# Substitutions in an antibody Fv against a Halorubrum MarR regulator

## The starting design

The starting design was an antibody Fv modelled against a MarR family transcriptional regulator from Halorubrum, possibly a single domain of that protein. All structures and binding outcomes here were computed, and none was measured.

Target: MDRINKTDFKILEALADGERNIAANIALEIDANRGYINNRFSYLLSRDLVQRVGPKERSGLYQITEKGEVAVEHKQKYINDTVDNFESFVEDRLSEQTDSG

Starting design: VH: DVQLQESGPSLVKPSQTLSLTCSVTGDSGRPRRFSWIRKFPGNRLEYMGYVFTSGDTFYNPSLKSRISITRDTSKNQYYLDLNSVTTEDTATYYCANRGLGYWGQGTLVTVSA VL: DIVLTQSPATLSVTPGNSVSLSCRASQSVERLLHWYQQKSHESPRLLIKYASNRESGIPSRFRGRGRGTRFRLSINSVETEDFGMYFCQQRRGGTYTFGGGTKLEIK

This is the structural model for those sequences.
Amino acid sequence: MDRINKTDFKILEALADGERNIAANIALEIDANRGYINNRFSYLLSRDLVQRVGPKERSGLYQITEKGEVAVEHKQKYINDTVDNFESFVEDRLSEQTDSG
Amino acid sequence: DVQLQESGPSLVKPSQTLSLTCSVTGDSGRPRRFSWIRKFPGNRLEYMGYVFTSGDTFYNPSLKSRISITRDTSKNQYYLDLNSVTTEDTATYYCANRGLGYWGQGTLVTVSA
Amino acid sequence: DIVLTQSPATLSVTPGNSVSLSCRASQSVERLLHWYQQKSHESPRLLIKYASNRESGIPSRFRGRGRGTRFRLSINSVETEDFGMYFCQQRRGGTYTFGGGTKLEIK
């Protein structure tokens, strides 16, 4: 099963300031292969870490989700392998934020 | 609204460490990249580096061994330390976030004996 | 490093006339080129992202064009509040560099 990797964090970080962007721009900004970046966006969509935005689905614009922001915030726990299941950790942190909204 | 404000000494002696604080007010509940940029006399801009609220950093290679950018997320503050300064580090220093769409007012730091 | 060369260094214009500012990159930045305005005693203000996308609140008289190594910022019918410095910036590969700036001043 595919899992989050360093490139995914670079994508999420490029979007973390509330920026809307297309995959082509992000690939150039992080100096990565466009086809590989497209595959990683498919993964990130399937995990609800990013979402498509705009009035047309084919606009190609992406935005980070609240779940994606939690993942970026805790990136060091993933890199250092300090939690047993990173995805569960992120989901638990996201559930704790439901009272804020 | 989000506002950024630089603070720190306006005068630093050569060979000392320049230390600045970026204080952020307003709602910033989303992860943010906080950048430091400086503007030299003569209007040349230099991107110095960034820190994410997660703690990840990037530093301009030209400043590599002299720069440290850190944060205290509980205070919503972001810090620049630049070691071993010379008169050539005299500049106006800015912090910025949101893809360099939001900037502080800037603070002039003069390096002089 | 990608070097950005802006020209002219100074551009004098009478309000109401139109101008075009140039930014040339030493190697292709595709469309990852951005424009900033800085007026006296103010912080830089982001005008244009990705060569041609105006930021929210930027008047339509500001237009960016270009791709690769050659970029232009046009200001149609310059207004008195437009005088100041203009900088281009590139973001390809994560290393950000700025051009040397163009000063737009009243003729």

Heavy and light chain residues carry the prefixes H: and L:, and target residues have none. Numbering is sequential along each chain and follows no antibody scheme.

The Fv lay across a largely helical, acidic surface. CDR-H1 met Glu69, Ala16 and Asp17, CDR-H2 reached Glu13, Lys75 and Gln76, and CDR-H3 rested against Asp17. The light chain covered Glu19, Asn21, Asn25, Leu28 and Glu29. Each variant was built on the running best, initially this design, and compared with it.

## Tyrosine at H:33 and aspartate at H:54

This variant had tyrosine in place of H:Arg33, whose backbone hydrogen-bonded to Asp17, and aspartate in place of H:Ser54, which grazed Val72, Glu73 and Gln76. It was a much poorer predicted binder, with no reliable pose. The ring may have crowded the interface, or the aspartate may have been repelled by Glu73; the two could not be separated.

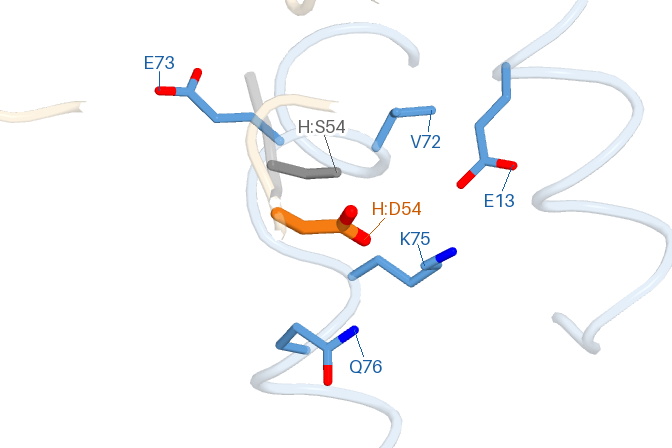
Aspartate in place of H:Ser54 near Val72, Glu73 and Gln76, with the old side chain gray, the new one orange and target residues blue. These views use one predicted model apiece and draw its polar contacts as dashes; the text counts only contacts that most of the models share.

## Threonine at H:33 and serine at H:99

Threonine in place of H:Arg33, the backbone partner of Asp17, came with serine in place of H:Gly99, which skimmed Asp17 and Glu19. Predicted binding was essentially unchanged, and the running best stood. Both positions kept their contacts, while Glu29 exchanged its bond to L:Tyr50 for bonds to H:Arg98 and L:Tyr96. A backbone hydrogen bond needs no particular side chain, which may explain why threonine was tolerated.

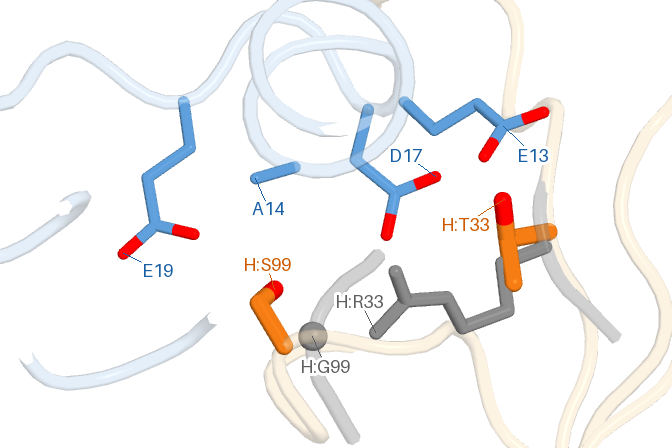
Threonine in place of H:Arg33 and serine in place of H:Gly99, with Glu13, Asp17 and Glu19.

## Histidine at H:98

H:Arg98 packed against Asp17 and hydrogen-bonded to its backbone. Histidine in place of this arginine gave a poorer predicted binder. It only brushed Asp17 and Glu29, and the bond from H:Arg33 to Asp17 also disappeared. Shorter and mostly neutral, histidine probably lacked the reach and charge for this acidic patch.

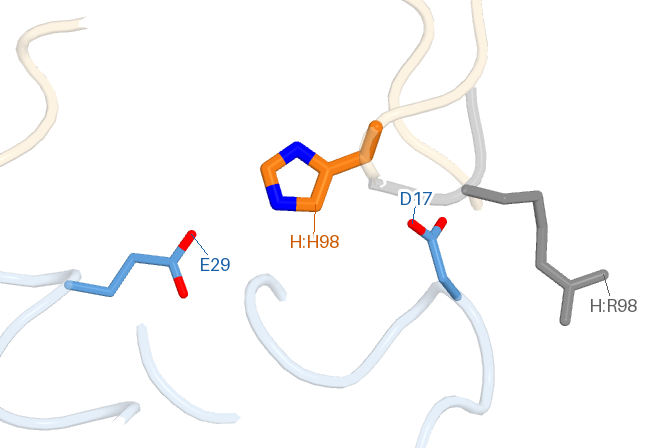
Histidine in place of H:Arg98 near Asp17 and Glu29, with the old binder laid onto the new pose.

## Lysine at H:32

Lysine was tried in place of H:Arg32, which hydrogen-bonded to the backbone of Ala16. The variant was about as good a predicted binder and was not carried forward. The lysine made only slight contact with Asp17, suggesting that the lost bond had contributed little.

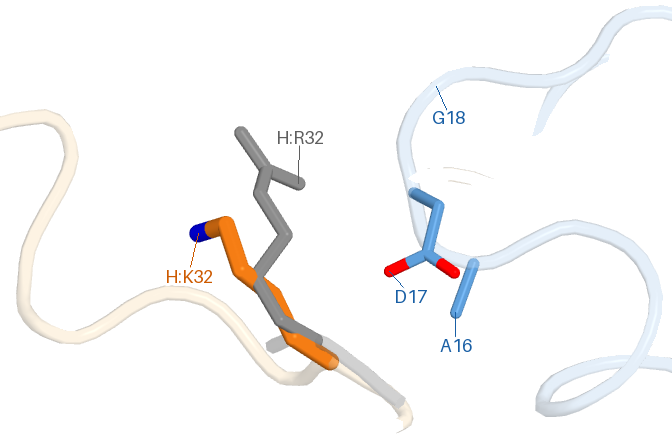
Lysine in place of H:Arg32, beside Ala16, Asp17 and Gly18.

## Phenylalanine at L:32

L:Leu32 sat against Asn25, Leu28 and Glu29. With phenylalanine in place of the leucine, the Fv was a poorer predicted binder. It adopted a different pose, with the ring on Gln63 and Ile64. The original site may have been too tight for a larger, rigid side chain.

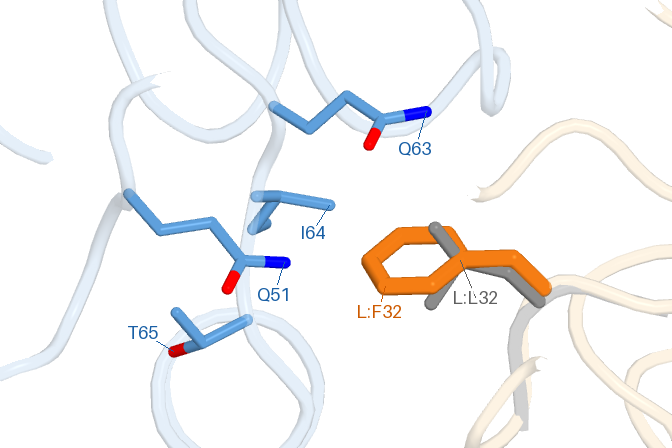
Phenylalanine in place of L:Leu32 near Gln63 and Ile64, with the old binder laid onto the new pose.

## Leucine at L:94

Leucine went in place of L:Gly94, a CDR-L3 residue in faint contact with Glu29. The result was a far poorer predicted binder that could not be placed with confidence. Glycine permits close approach and unusual backbone angles, and leucine may have prevented either.

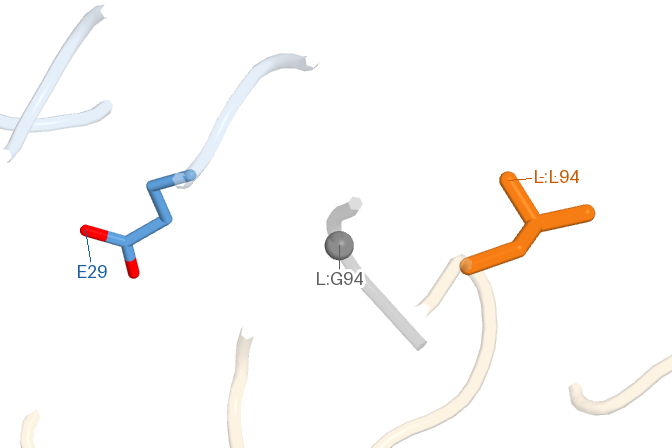
Leucine in place of L:Gly94 near Glu29, with the variant laid onto the earlier pose.

## Phenylalanine at H:31

Phenylalanine in place of H:Pro31 altered a residue that packed against Glu69. This was a much poorer predicted binder, lacking a dependable pose. Proline is compact and restrains the backbone, so added bulk or a looser CDR-H1 could have been responsible.

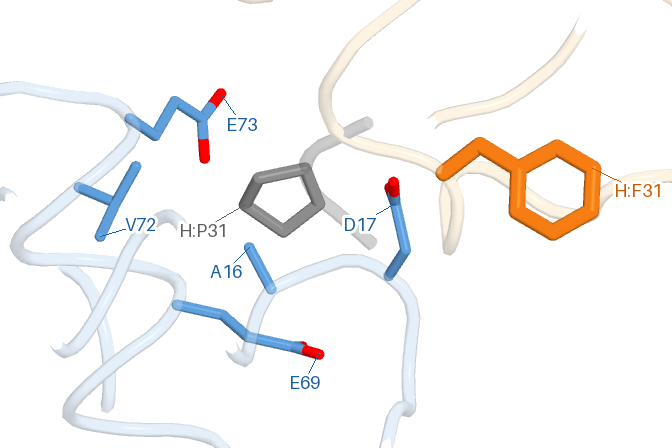
Phenylalanine in place of H:Pro31 near Ala16, Glu69 and Val72, with the variant laid onto the earlier pose.

## Phenylalanine at L:32 and alanine at L:49

Phenylalanine in place of L:Leu32, the neighbour of Asn25, Leu28 and Glu29, returned with alanine in place of L:Lys49, a framework residue salt-bridged to Glu19. The pair made a far poorer predicted binder, and no convincing pose emerged. Since phenylalanine alone had cost less, removing the lysine probably added to the loss in this background.

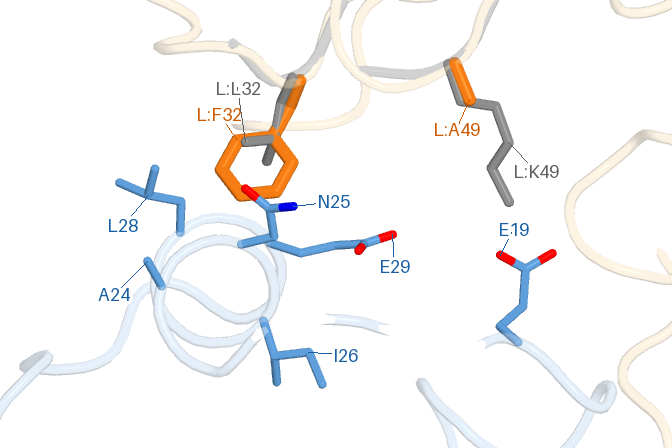
Phenylalanine in place of L:Leu32 and alanine in place of L:Lys49 near Glu19, Asn25 and Leu28, with the variant laid onto the earlier pose.

## Arginine at L:50

L:Tyr50 packed against Asn21 and Asn25 and hydrogen-bonded to Asn21 and Glu29. Arginine in place of the tyrosine produced a much poorer predicted binder whose placement was uncertain. Despite the acidic surroundings, positive charge apparently could not replace a flat ring with a hydroxyl group.

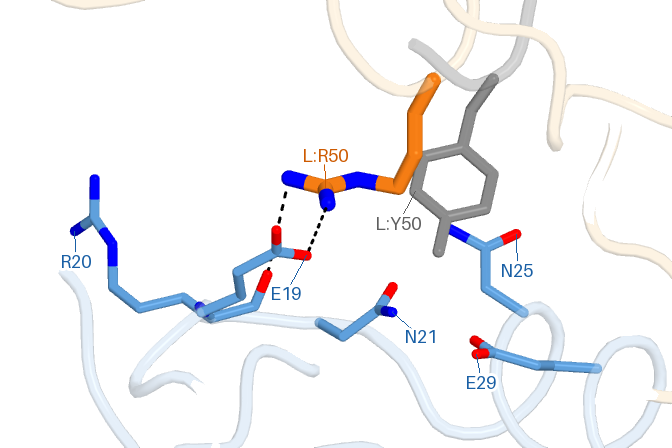
Arginine in place of L:Tyr50, with Glu19, Asn21, Asn25 and Glu29.

## Serine at L:30

Serine was put in place of L:Glu30, which leaned on Leu28. This variant was a poorer predicted binder. The serine hardly reached Leu28, and L:Tyr50 stopped packing against Asn21. Glutamate's methylene groups had probably supplied useful nonpolar surface.

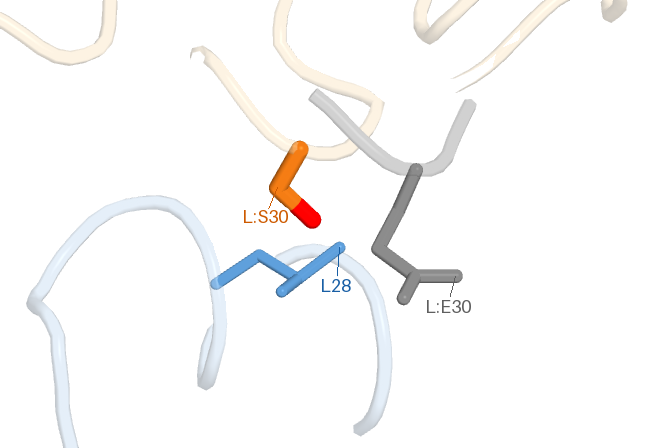
Serine in place of L:Glu30, next to Leu28.

## Aspartate at H:30

H:Arg30 lay against Glu69 and formed a salt bridge with it. Aspartate in place of that arginine left a far poorer predicted binder with no trustworthy pose. Reversing the charge likely turned attraction into repulsion.

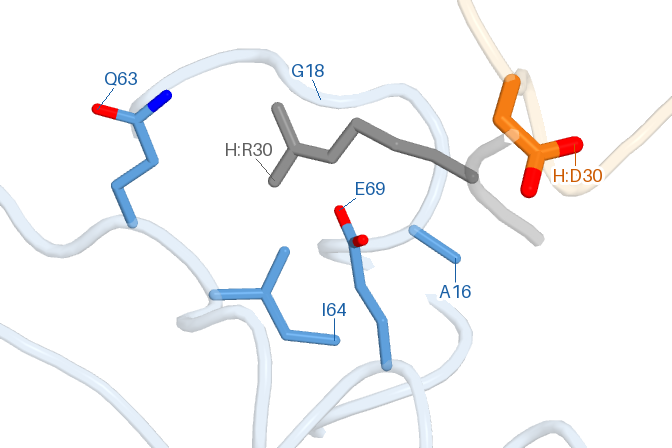
Aspartate in place of H:Arg30, with Ala16, Ile64 and Glu69.

## Lysine at H:33 and arginine at L:95

Lysine in place of H:Arg33, whose backbone bonded to Asp17, was paired with arginine in place of L:Thr95, which had no consistent target contact. The variant was a better predicted binder and became the running best, with both substitutions carried forward.

H:Lys33 kept the backbone bond and also packed against Asp17, while L:Arg95 made no lasting contact. L:Tyr96 took over the hydrogen bond to Glu29 from L:Tyr50, which also lost its packing against Asn21, and the salt bridge from L:Lys49 to Glu19 disappeared. A closer fit at Asp17 or extra positive charge near an acidic target may have helped, but neither substitution was tested alone.

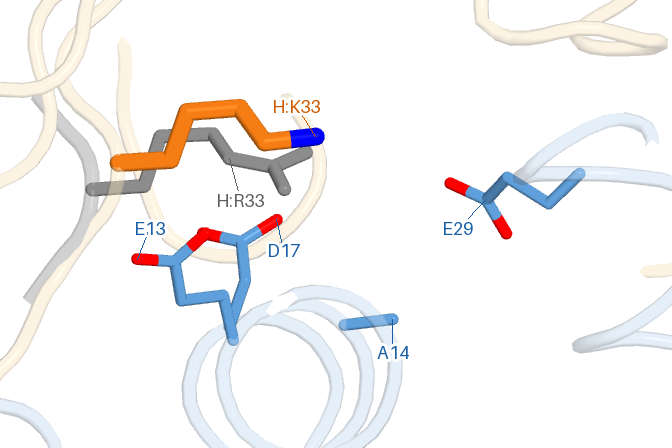
Lysine in place of H:Arg33, with Glu13, Ala14, Asp17 and Glu29.

## Lysine at H:56

H:Asp56 packed against Lys75 and formed a salt bridge with it, but also sat near the like charge of Glu13. Lysine in place of the aspartate yielded a poorer predicted binder. It bridged to Glu13 but now faced the like charge of Lys75, and L:Tyr50 regained its bond to Glu29. Of the two possible pairings, the closely packed one with Lys75 seemed more valuable.

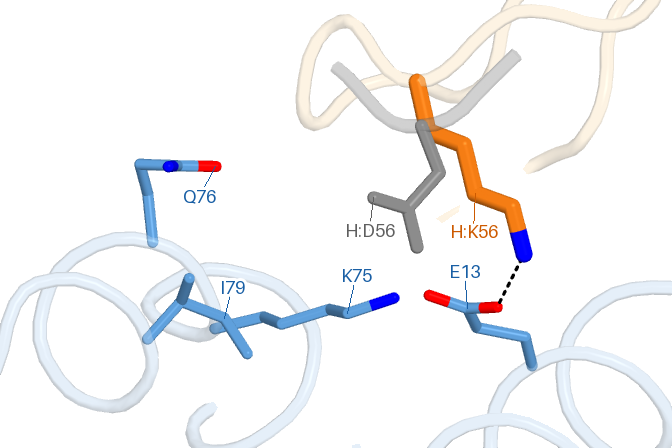
Lysine in place of H:Asp56, with Glu13, Lys75 and Gln76.

## Serine at H:32

In the running best, H:Arg32 made only glancing contact with Ala16. Serine in place of it gave a better predicted binder, which became the new running best. The serine hydrogen-bonded to Asp17. H:Arg98 gained a bond to the Ala16 backbone, H:Arg30 packed against Glu69, and L:Tyr50 packed against Asn21 again. Lysine here had changed little, so a short polar side chain may have let the loops settle closer than either long one did.

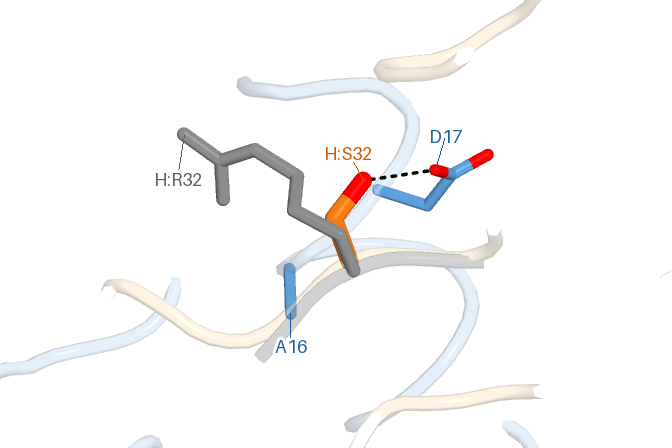
Serine in place of H:Arg32, beside Ala16 and Asp17.

## Arginine at H:99

By now the backbone of H:Gly99 hydrogen-bonded to both the backbone and the side chain of Asp17. Arginine in place of the glycine was a poorer predicted binder. It bonded to the Ala14 backbone, packed against Glu19 and formed a salt bridge with Glu29, and further contacts arose at Glu13 and Glu19. However, H:99 and H:Lys33 both lost their hold on Asp17, and H:Arg98 lost its bond to Ala16. Since serine had been tolerated in an earlier pairing, arginine's size probably disrupted this network.

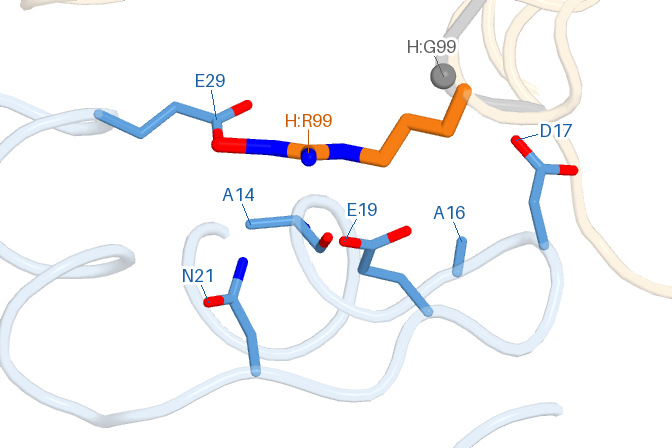
Arginine in place of H:Gly99, with Ala14, Asp17, Glu19 and Glu29.

## Arginine at H:99 and tyrosine at L:92

Arginine in place of H:Gly99, which bonded to Asp17, was combined with tyrosine in place of L:Arg92, which lightly touched Leu28 and Glu29. Together they made a much poorer predicted binder. The tyrosine packed against Leu28 and H:Arg99 bridged to both Glu19 and Glu29, but the same contacts with Asp17 and Ala16 were lost. The drop exceeded that for H:Arg99 alone, suggesting a further cost at L:92, perhaps from removing positive charge near Glu29.

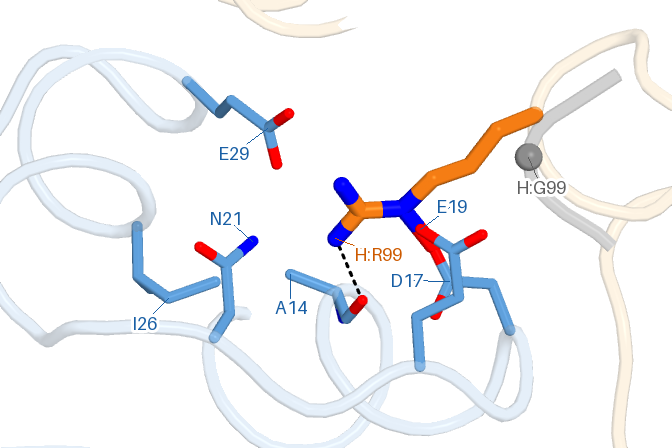
Arginine in place of H:Gly99, with Ala14, Asp17, Glu19, Asn21 and Glu29.

## Isoleucine at H:31

Isoleucine was tried in place of H:Pro31, which now packed against Glu69 and Val72. The Fv became a far poorer predicted binder. Isoleucine extended the packing to Ala16 and Glu73, but H:Arg30 lost its salt bridge with Glu69 and H:Arg98 its bond to Ala16. As with phenylalanine, a larger residue without proline's backbone restraint may have displaced its neighbours.

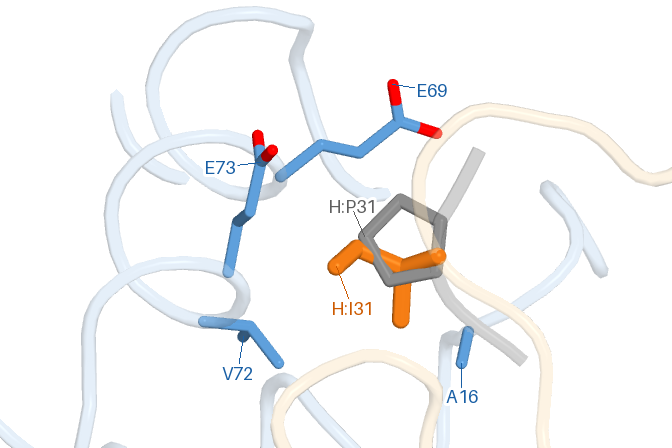
Isoleucine in place of H:Pro31, with Ala16, Glu69, Val72 and Glu73.

## The final design and what the target favors

The best design overall carried H:Ser32, H:Lys33 and L:Arg95. It was a far better predicted binder than the start, with a confidently modelled interface.

Final design: VH: DVQLQESGPSLVKPSQTLSLTCSVTGDSGRPSKFSWIRKFPGNRLEYMGYVFTSGDTFYNPSLKSRISITRDTSKNQYYLDLNSVTTEDTATYYCANRGLGYWGQGTLVTVSA VL: DIVLTQSPATLSVTPGNSVSLSCRASQSVERLLHWYQQKSHESPRLLIKYASNRESGIPSRFRGRGRGTRFRLSINSVETEDFGMYFCQQRRGGRYTFGGGTKLEIK

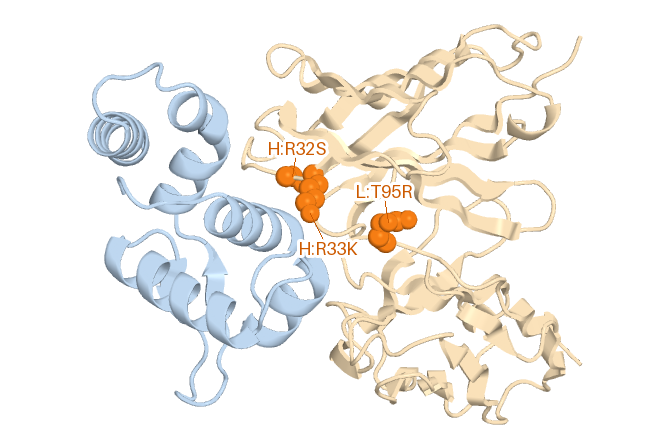
The final complex, with the target pale blue, the binder pale orange and the side chains that differ from the start as orange spheres.

The predictions favored a close hydrogen-bond network around Ala16 and Asp17. It came from a short polar residue at H:32, lysine at H:33, arginine at H:98 and a small residue at H:99. On the neighbouring helix, they favored a positive side chain at H:30 for Glu69, proline at H:31 against Glu69 and Val72, and a negative side chain at H:56 for Lys75. H:Phe52 packed against Glu13, Ala16 and Val72, but was never varied.

In the light chain, the predictions favored tyrosine at L:50 against Asn21 and Asn25, leucine at L:32, and a side chain at L:30 long enough to reach Leu28. Glycines at L:93 and L:94 bonded backbone to backbone with the Leu28 and Glu29 segment.

The changes to avoid were added bulk at H:31, H:99, L:32 and L:94, and charge reversal at H:30 or H:56. Although the surface was acidic, new salt bridges did not improve predicted binding when they displaced the contacts with Asp17 or Lys75.